Client: The target is a GIY-YIG endonuclease homologous superfamily domain-containing protein from Catovirus.

Target sequence: MENIIENQWSCYILKSLNPLYQNRTYVGSTNSVKRRIRQHNGNLTGGARATSIMRPNEFMCVLTGFPNKISALRCEWLLKHPNGTRKGNEKYSGIIGKINGVNYLLTQSEKWKLRSENCNIKIWIKEDLVGYLDINTFGNNIEVFLC

Starting minibinder: MSVRRGRVRFFNNGRLRAPSSEGVVKNPVRAVRRPDGRRVYVLTVSDVAEALAYLRRLARREPGIELIIRVRNPNVDIEALAEAVERVVREARR

In silico complex, binder last:
Amino acid sequence: MENIIENQWSCYILKSLNPLYQNRTYVGSTNSVKRRIRQHNGNLTGGARATSIMRPNEFMCVLTGFPNKISALRCEWLLKHPNGTRKGNEKYSGIIGKINGVNYLLTQSEKWKLRSENCNIKIWIKEDLVGYLDINTFGNNIEVFLC
Amino acid sequence: MSVRRGRVRFFNNGRLRAPSSEGVVKNPVRAVRRPDGRRVYVLTVSDVAEALAYLRRLARREPGIELIIRVRNPNVDIEALAEAVERVVREARR
Repeated sequence: MENIIENQWSCYILKSLNPLYQNRTYVGSTNSVKRRIRQHNGNLTGGARATSIMRPNEFMCVLTGFPNKISALRCEWLLKHPNGTRKGNEKYSGIIGKINGVNYLLTQSEKWKLRSENCNIKIWIKEDLVGYLDINTFGNNIEVFLC
Repeated sequence: MSVRRGRVRFFNNGRLRAPSSEGVVKNPVRAVRRPDGRRVYVLTVSDVAEALAYLRRLARREPGIELIIRVRNPNVDIEALAEAVERVVREARR
């Protein structure tokens, strides 16, 4: 996934490949997914404490096509806070739950203005997860790539 | 959980869906891409008859088609659907 995504502002979801953390995920943003995964997995400095404990990590879903850094950071915040709340929600937790968070963001979130407007968003997703995206409800500005 | 049978993959995602996100279906058939540009068609269905109708149309146009079938209705028997899909795909290869 990261090897085919050029440097650009991206919002991403990691999943753990560690058997002890089978449903653990992490949401972030970066201008280089190729560099960022190396940081998370300890091949470079500058990772995150939350992902170091669940190494190795892989991208399960990446969103690209943001017009600027602020839009990518906003996407990250909204995926971390479904419905704009700080309280946890089991519906949006874990691997499938984070994909449900993407569905909500792109189709129903009043706080996110990208669903039919000024951005052409590309979603890069693992093939075994793509069916959990509600792609038939997405606007024509959303393009999906299987990885 | 997804299930793969040949060129077809099935998903049942009913209980893990975001609230009301499946209430507005804009396009019941949509293409996604592999990085090399090949298309995979995604069908969102709620019953066996709906799935087979779309498959017969798609199979006539692209006989070697890759499919992802998303099942909205948790009461659909995925094994029965998979068997019916396999029959339609076999018939289209003739």

Consultant: All structures and binding changes here are computed predictions, not measurements.

Client: The first variant swaps F11N, A18S, K26H and R30L. Binder F11 lies against target D128 through Y132, A18 grazes N100, K26 hydrogen-bonds to N136, and R30 to the backbone from I135 to I142. Is tighter binding predicted?

Consultant: No, weaker. The binder shifts, N11 only brushes target E127, and L30 touches I135 without hydrogen bonding. Those losses probably matter, though no swap is isolated.

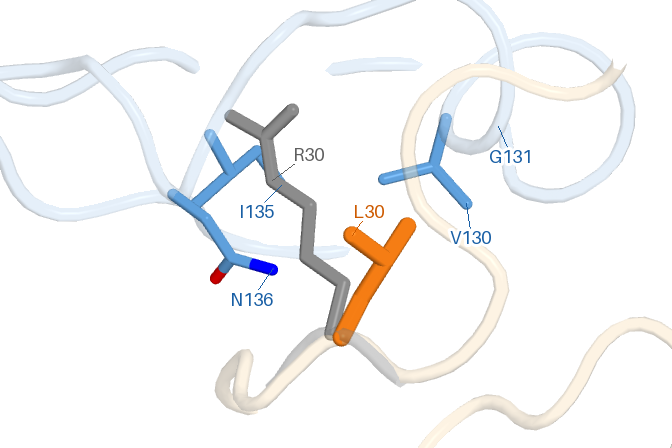
R30L near target I135 and N136, with the old side chain gray, the new orange and target residues blue. Only one of the repeated predictions is pictured each time, with dashes for its possible hydrogen bonds; a bond that most other predictions lack is treated as absent in the text.

Client: Next come F11I, R17I and P19D. Binder F11 covers target D128 through Y132, R17 has no stable partner, and P19 touches K91. Is this worth pursuing?

Consultant: No, predicted binding is far worse. The pose moves, I11 reaches only target D128, and D19 loses K91. Isoleucine may be a poor substitute for a broad ring.

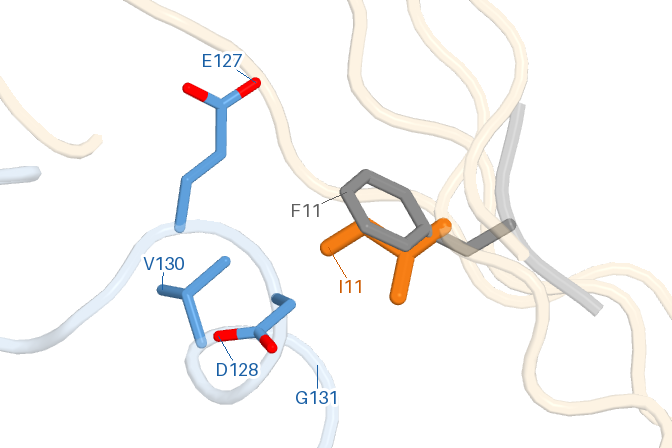
F11I beside target E127, D128, V130 and G131.

Client: E22K reverses a charge in a binder loop, at a residue without lasting target contact. Is it an improvement?

Consultant: No, modelled binding is about the same. The lysine also finds no partner, which probably explains it.

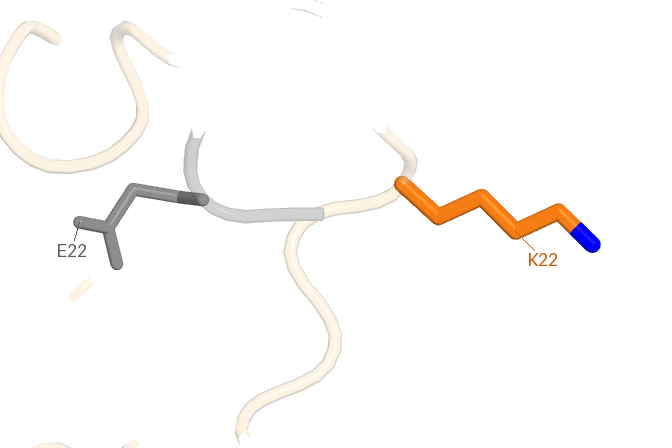
E22K, with no target residue close enough to draw.

Client: Take P19N, E22H and V32F. Binder P19 touches target K91, E22 is free, and V32, on the third strand, meets V144 and L146. Does this bind more tightly?

Consultant: No, much less tightly in the prediction. F32 adds target I135, but the binder shifts and N19 loses K91. The ring may be too bulky, though the loop swaps could contribute.

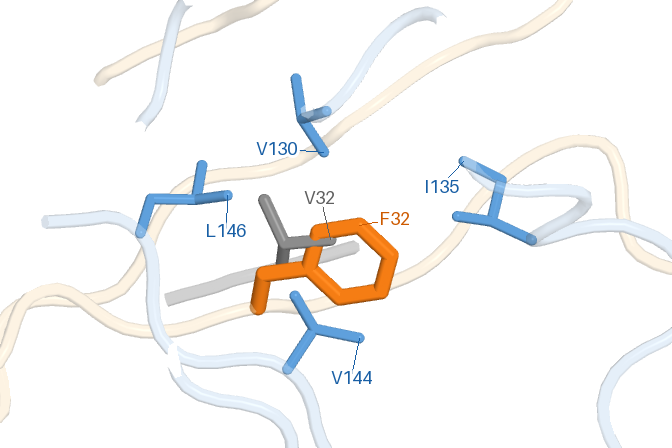
V32F among target V130, I135, V144 and L146.

Client: Consider F11A, K26S, P35I and I68Y. Binder F11 spans target D128 through Y132, K26 bonds to N136, P35 touches I4, and I68 skims V130 and L146. Worth pursuing?

Consultant: No, it is expected to bind far worse. No reliable bound arrangement emerges, so contacts cannot explain it. Removing the F11 ring is one suspect.

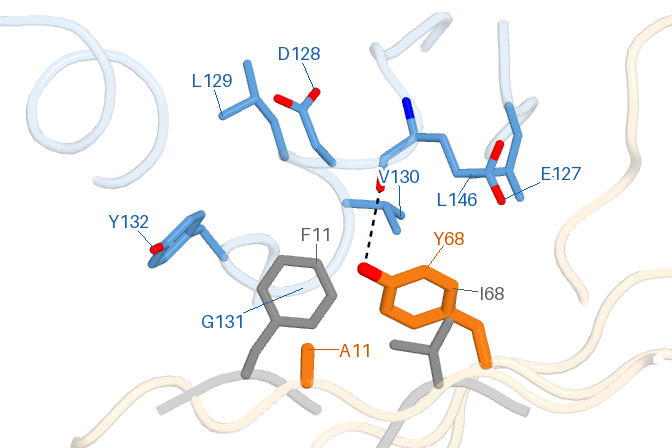
F11A and I68Y with target E127 through Y132 and L146.

Client: V24P changes a binder loop residue that just brushes target T137. Does it improve binding?

Consultant: Yes, an improvement is predicted, and this becomes the running best. P24 makes no lasting contact itself. Nearby, binder K26 and the N27 side chain gain hydrogen bonds to target N136, while the N27 and P28 backbones lose theirs. Proline restricts the backbone, so it may steady a useful loop shape.

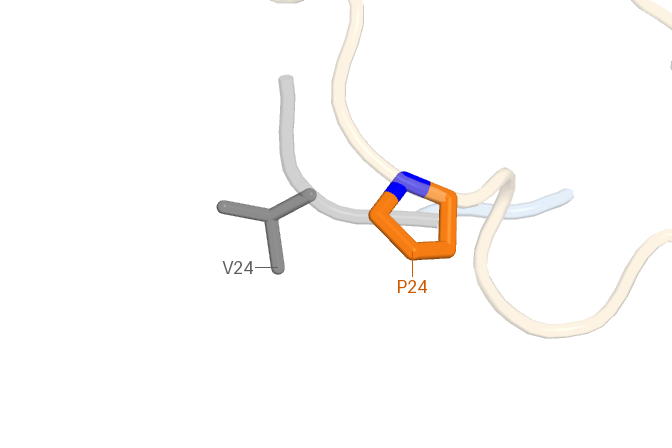
V24P, with no target residue within drawing range.

Client: Onto that go L16N, R30K, R34K and V40I. Binder L16 touches target I96 and Y132, R30 bonds to the I135 and F138 backbones, R34 pairs with E127, and V40 meets L146. Any tighter?

Consultant: No, about as tight in the model. N16 loses most of its packing, K30 lies against target I135 and N136 without those bonds, and K34 drops the salt bridge. I40 keeps L146. Neither arginine appears indispensable here.

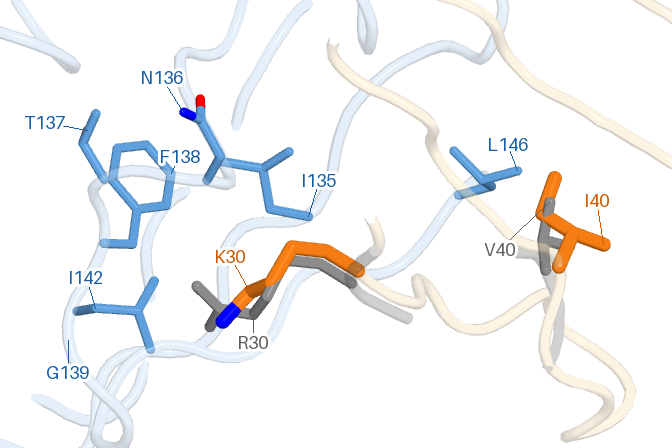
R30K and V40I with target I135 through G139, I142 and L146.

Client: Is G23A, at a binder loop glycine without stable target contact, worth pursuing?

Consultant: Not for binding, which is predicted to be unchanged. The added methyl group finds no steady partner either.

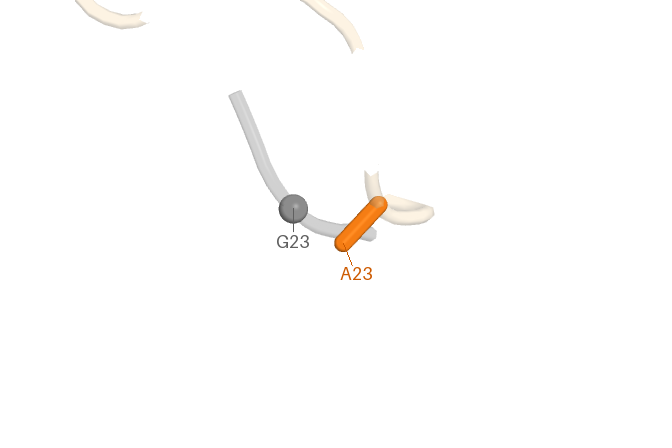
G23A, with no target residue near enough to show.

Client: L16Y replaces the binder leucine resting on target I96 and Y132. An improvement?

Consultant: No, computed binding is neither better nor worse. The tyrosine keeps target I96 and trades Y132 for N100, apparently an even exchange.

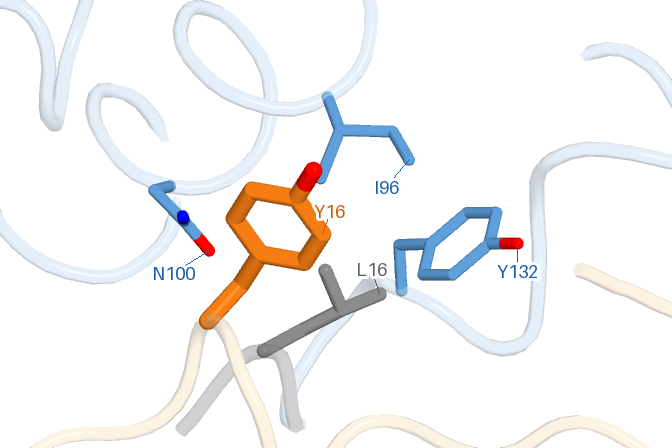
L16Y beside target I96, N100 and Y132.

Client: V32Q replaces the binder valine against target V144 and L146. Does it bind more tightly?

Consultant: No, predicted binding is far weaker. Glutamine touches target I135 and hydrogen-bonds to the V144 backbone, but loses the valine's packing. One bond probably cannot repay putting a polar amide in a hydrophobic patch.

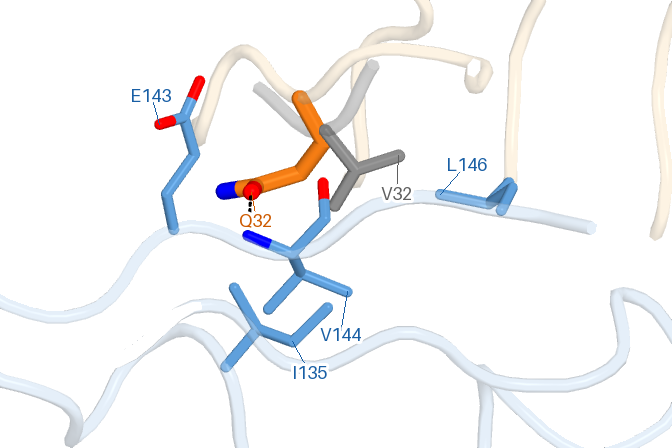
V32Q with target I135, E143, V144 and L146.

Client: Now combine L16Y, G23A and V32I. Binder L16 contacts target I96 and Y132, G23 is free, and V32 meets V144 and L146. Worth pursuing?

Consultant: Not for binding; the prediction hardly moves. Y16 keeps target I96, and I32 sits against I135 and V144. The patch seems to accept another compact, branched hydrophobic side chain.

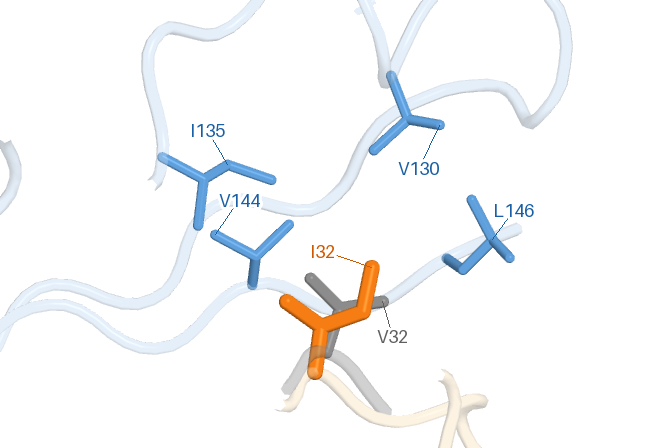
V32I among target V130, I135, V144 and L146.

Client: V40F enlarges a residue on the binder's fourth strand that touches target L146. Is that an improvement?

Consultant: No, a predicted regression. F40 still meets target L146, but binder I68 loses it, F11 loses V130, and P35 loses I4. The ring probably crowds its neighbours, whereas the smaller isoleucine seems tolerated.

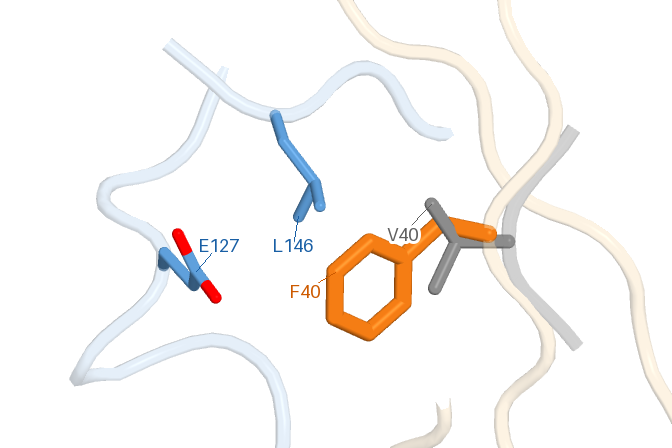
V40F near target E127 and L146.

Client: What about A18N, S21T, V32I and A53R? Of these binder residues, only V32 has steady contacts, with target V144 and L146. Does it bind more tightly?

Consultant: Yes, tighter binding is predicted, making this the running best. N18 hydrogen-bonds to target N100 and D134, and neighbouring binder residues gain contacts with K91, Q108 and D134. I32 meets I135 and V144, while T21 and R53 stay free. The asparagine plausibly anchors the loop, but it is not tested alone.

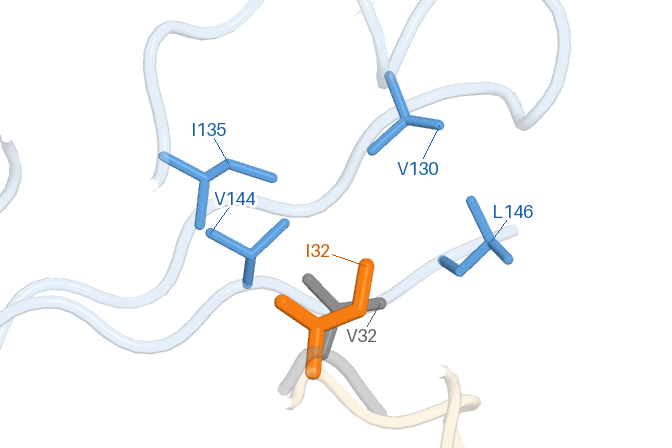
V32I with target V130, I135, V144 and L146.

Client: From there, take M1Y, N13K, L16K and R70Y. Binder M1 and L16 contact target Y132, and N13 bonds to G131. R70 bonds to the G131 and L133 backbones and N136, and forms a salt bridge with D134. Worth pursuing?

Consultant: No, it binds worse in the model. K13 takes up the salt bridge and backbone bonds, and Y70 bonds to target V130. However, binder positions 1, 11 and 16 all lose target Y132, which may outweigh those gains.

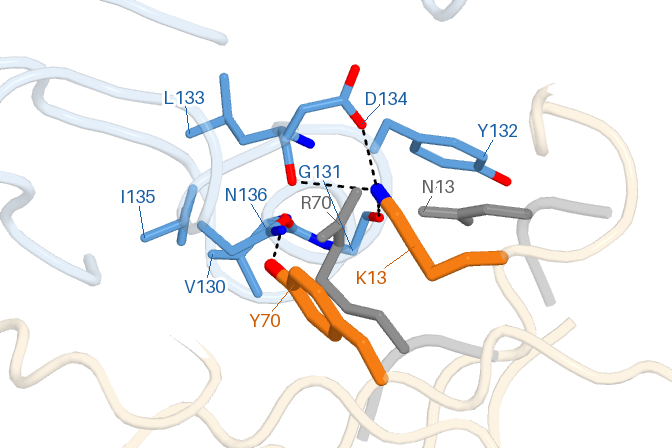
R70Y and N13K along target V130 through N136.

Client: Next are R17K, P19N, R33Y and R70E. Binder R17 bonds to target K91, P19 touches Q108, R33 pairs backbones with V144 and L146, and R70 ties together G131, L133, D134 and N136. An improvement?

Consultant: No, a computed regression, with a shifted pose. N19 takes over target K91, and Y33 preserves the strand pairing, which uses backbone atoms. E70 loses the arginine's bonds and puts a negative charge near target D134, so repulsion is a likely contributor.

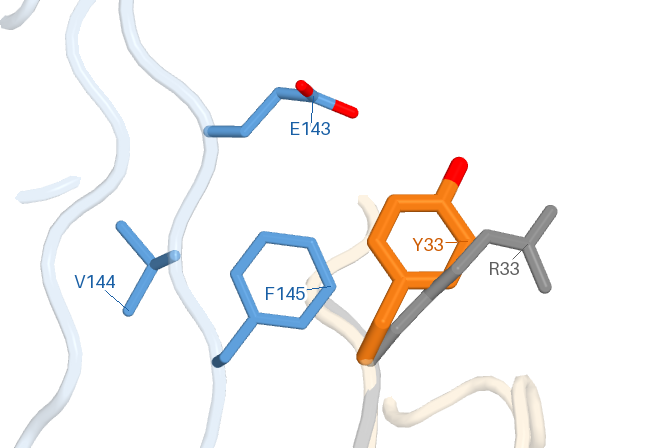
R33Y beside target E143, V144 and F145.

Client: Consider S2V, F11L and R70K. Binder S2 grazes target D128 and Y132, F11 covers that whole stretch, and R70 holds G131, L133, D134 and N136. Any tighter?

Consultant: No, looser by prediction. L11 touches only target G131. K70 keeps the backbone bonds but loses D134 and N136. Hydrophobicity and charge alone may not replace a flat ring and arginine's multiple hydrogen-bond donors.

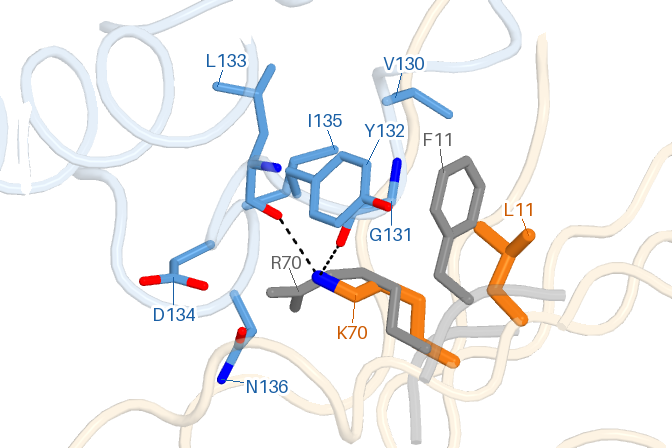
R70K and F11L along target V130 through N136.

Client: Then F11W, R30M and R33Y. Binder F11 lies on target D128 through Y132, R30 bonds to I135 and F138, and R33 pairs with V144 and L146. Worth pursuing?

Consultant: No, expected binding is far worse, with no dependable pose to inspect. Tryptophan may be too large and methionine cannot supply arginine's hydrogen bonds, but the cause is unresolved.

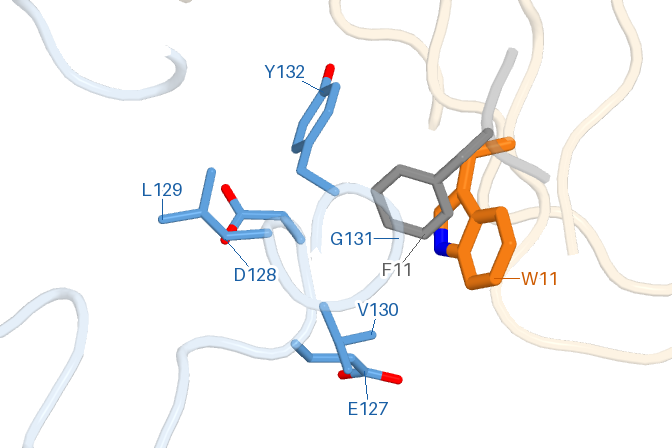
F11W with target E127 through Y132.

Client: Take G23A, T44A and I68V. Binder G23 has no stable partner, T44 touches target N136, and I68 meets V130 and L146. An improvement?

Consultant: Yes, a predicted improvement, so these swaps are kept. A44 retains target N136, V68 retains V130, and binder N18 gains K91. Smaller side chains may let the surfaces settle together, though the contacts do not clearly explain the gain. G23A alone is neutral on an earlier running best.

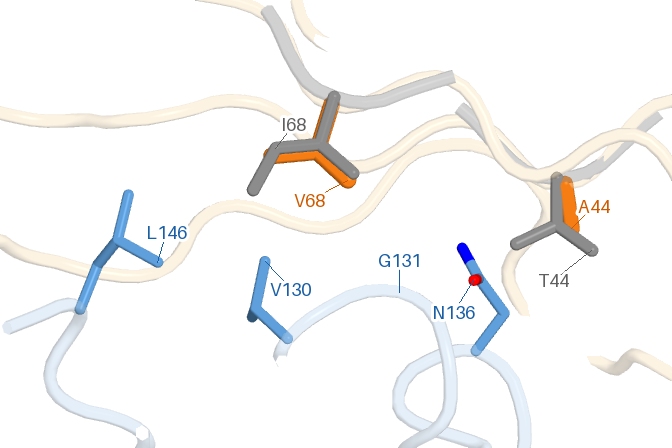
I68V and T44A with target V130, G131, N136 and L146.

Client: Which design comes out best overall?

Consultant: That one, carrying A18N, S21T, G23A, V24P, V32I, T44A, A53R and I68V. It is predicted to bind far better than the start, with a confidently modelled interface.

Final sequence: MSVRRGRVRFFNNGRLRNPSTEAPVKNPVRAIRRPDGRRVYVLAVSDVAEALRYLRRLARREPGIELVIRVRNPNVDIEALAEAVERVVREARR

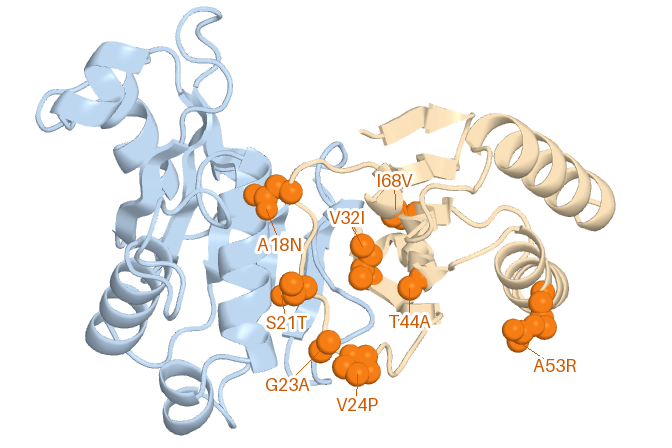
The final complex, with the target pale blue, the binder pale orange and changed side chains as orange spheres.

Client: What does this target want from a binder?

Consultant: The predictions favor phenylalanine at binder position 11, across target D128 through Y132, and arginine at 70, engaging G131, L133, D134 and N136. Every variant replacing either fares worse, though always with other swaps present.

The binder's third strand pairs with target V144 and L146 through the backbone of residue 33. Beside it, the predictions favor valine or isoleucine at 32, and arginine or perhaps lysine at 30. In the binder loop, they favor proline at 24 and, less certainly, asparagine at 18, with residues 26 to 28 bonding to target N136. Small side chains at binder 44 and 68 do well together, while 16, 22 and 23 seem tolerant.

They argue against glutamine at binder 32, a bulky ring at 40 and possibly 32, and a negative charge at 70 facing target D134.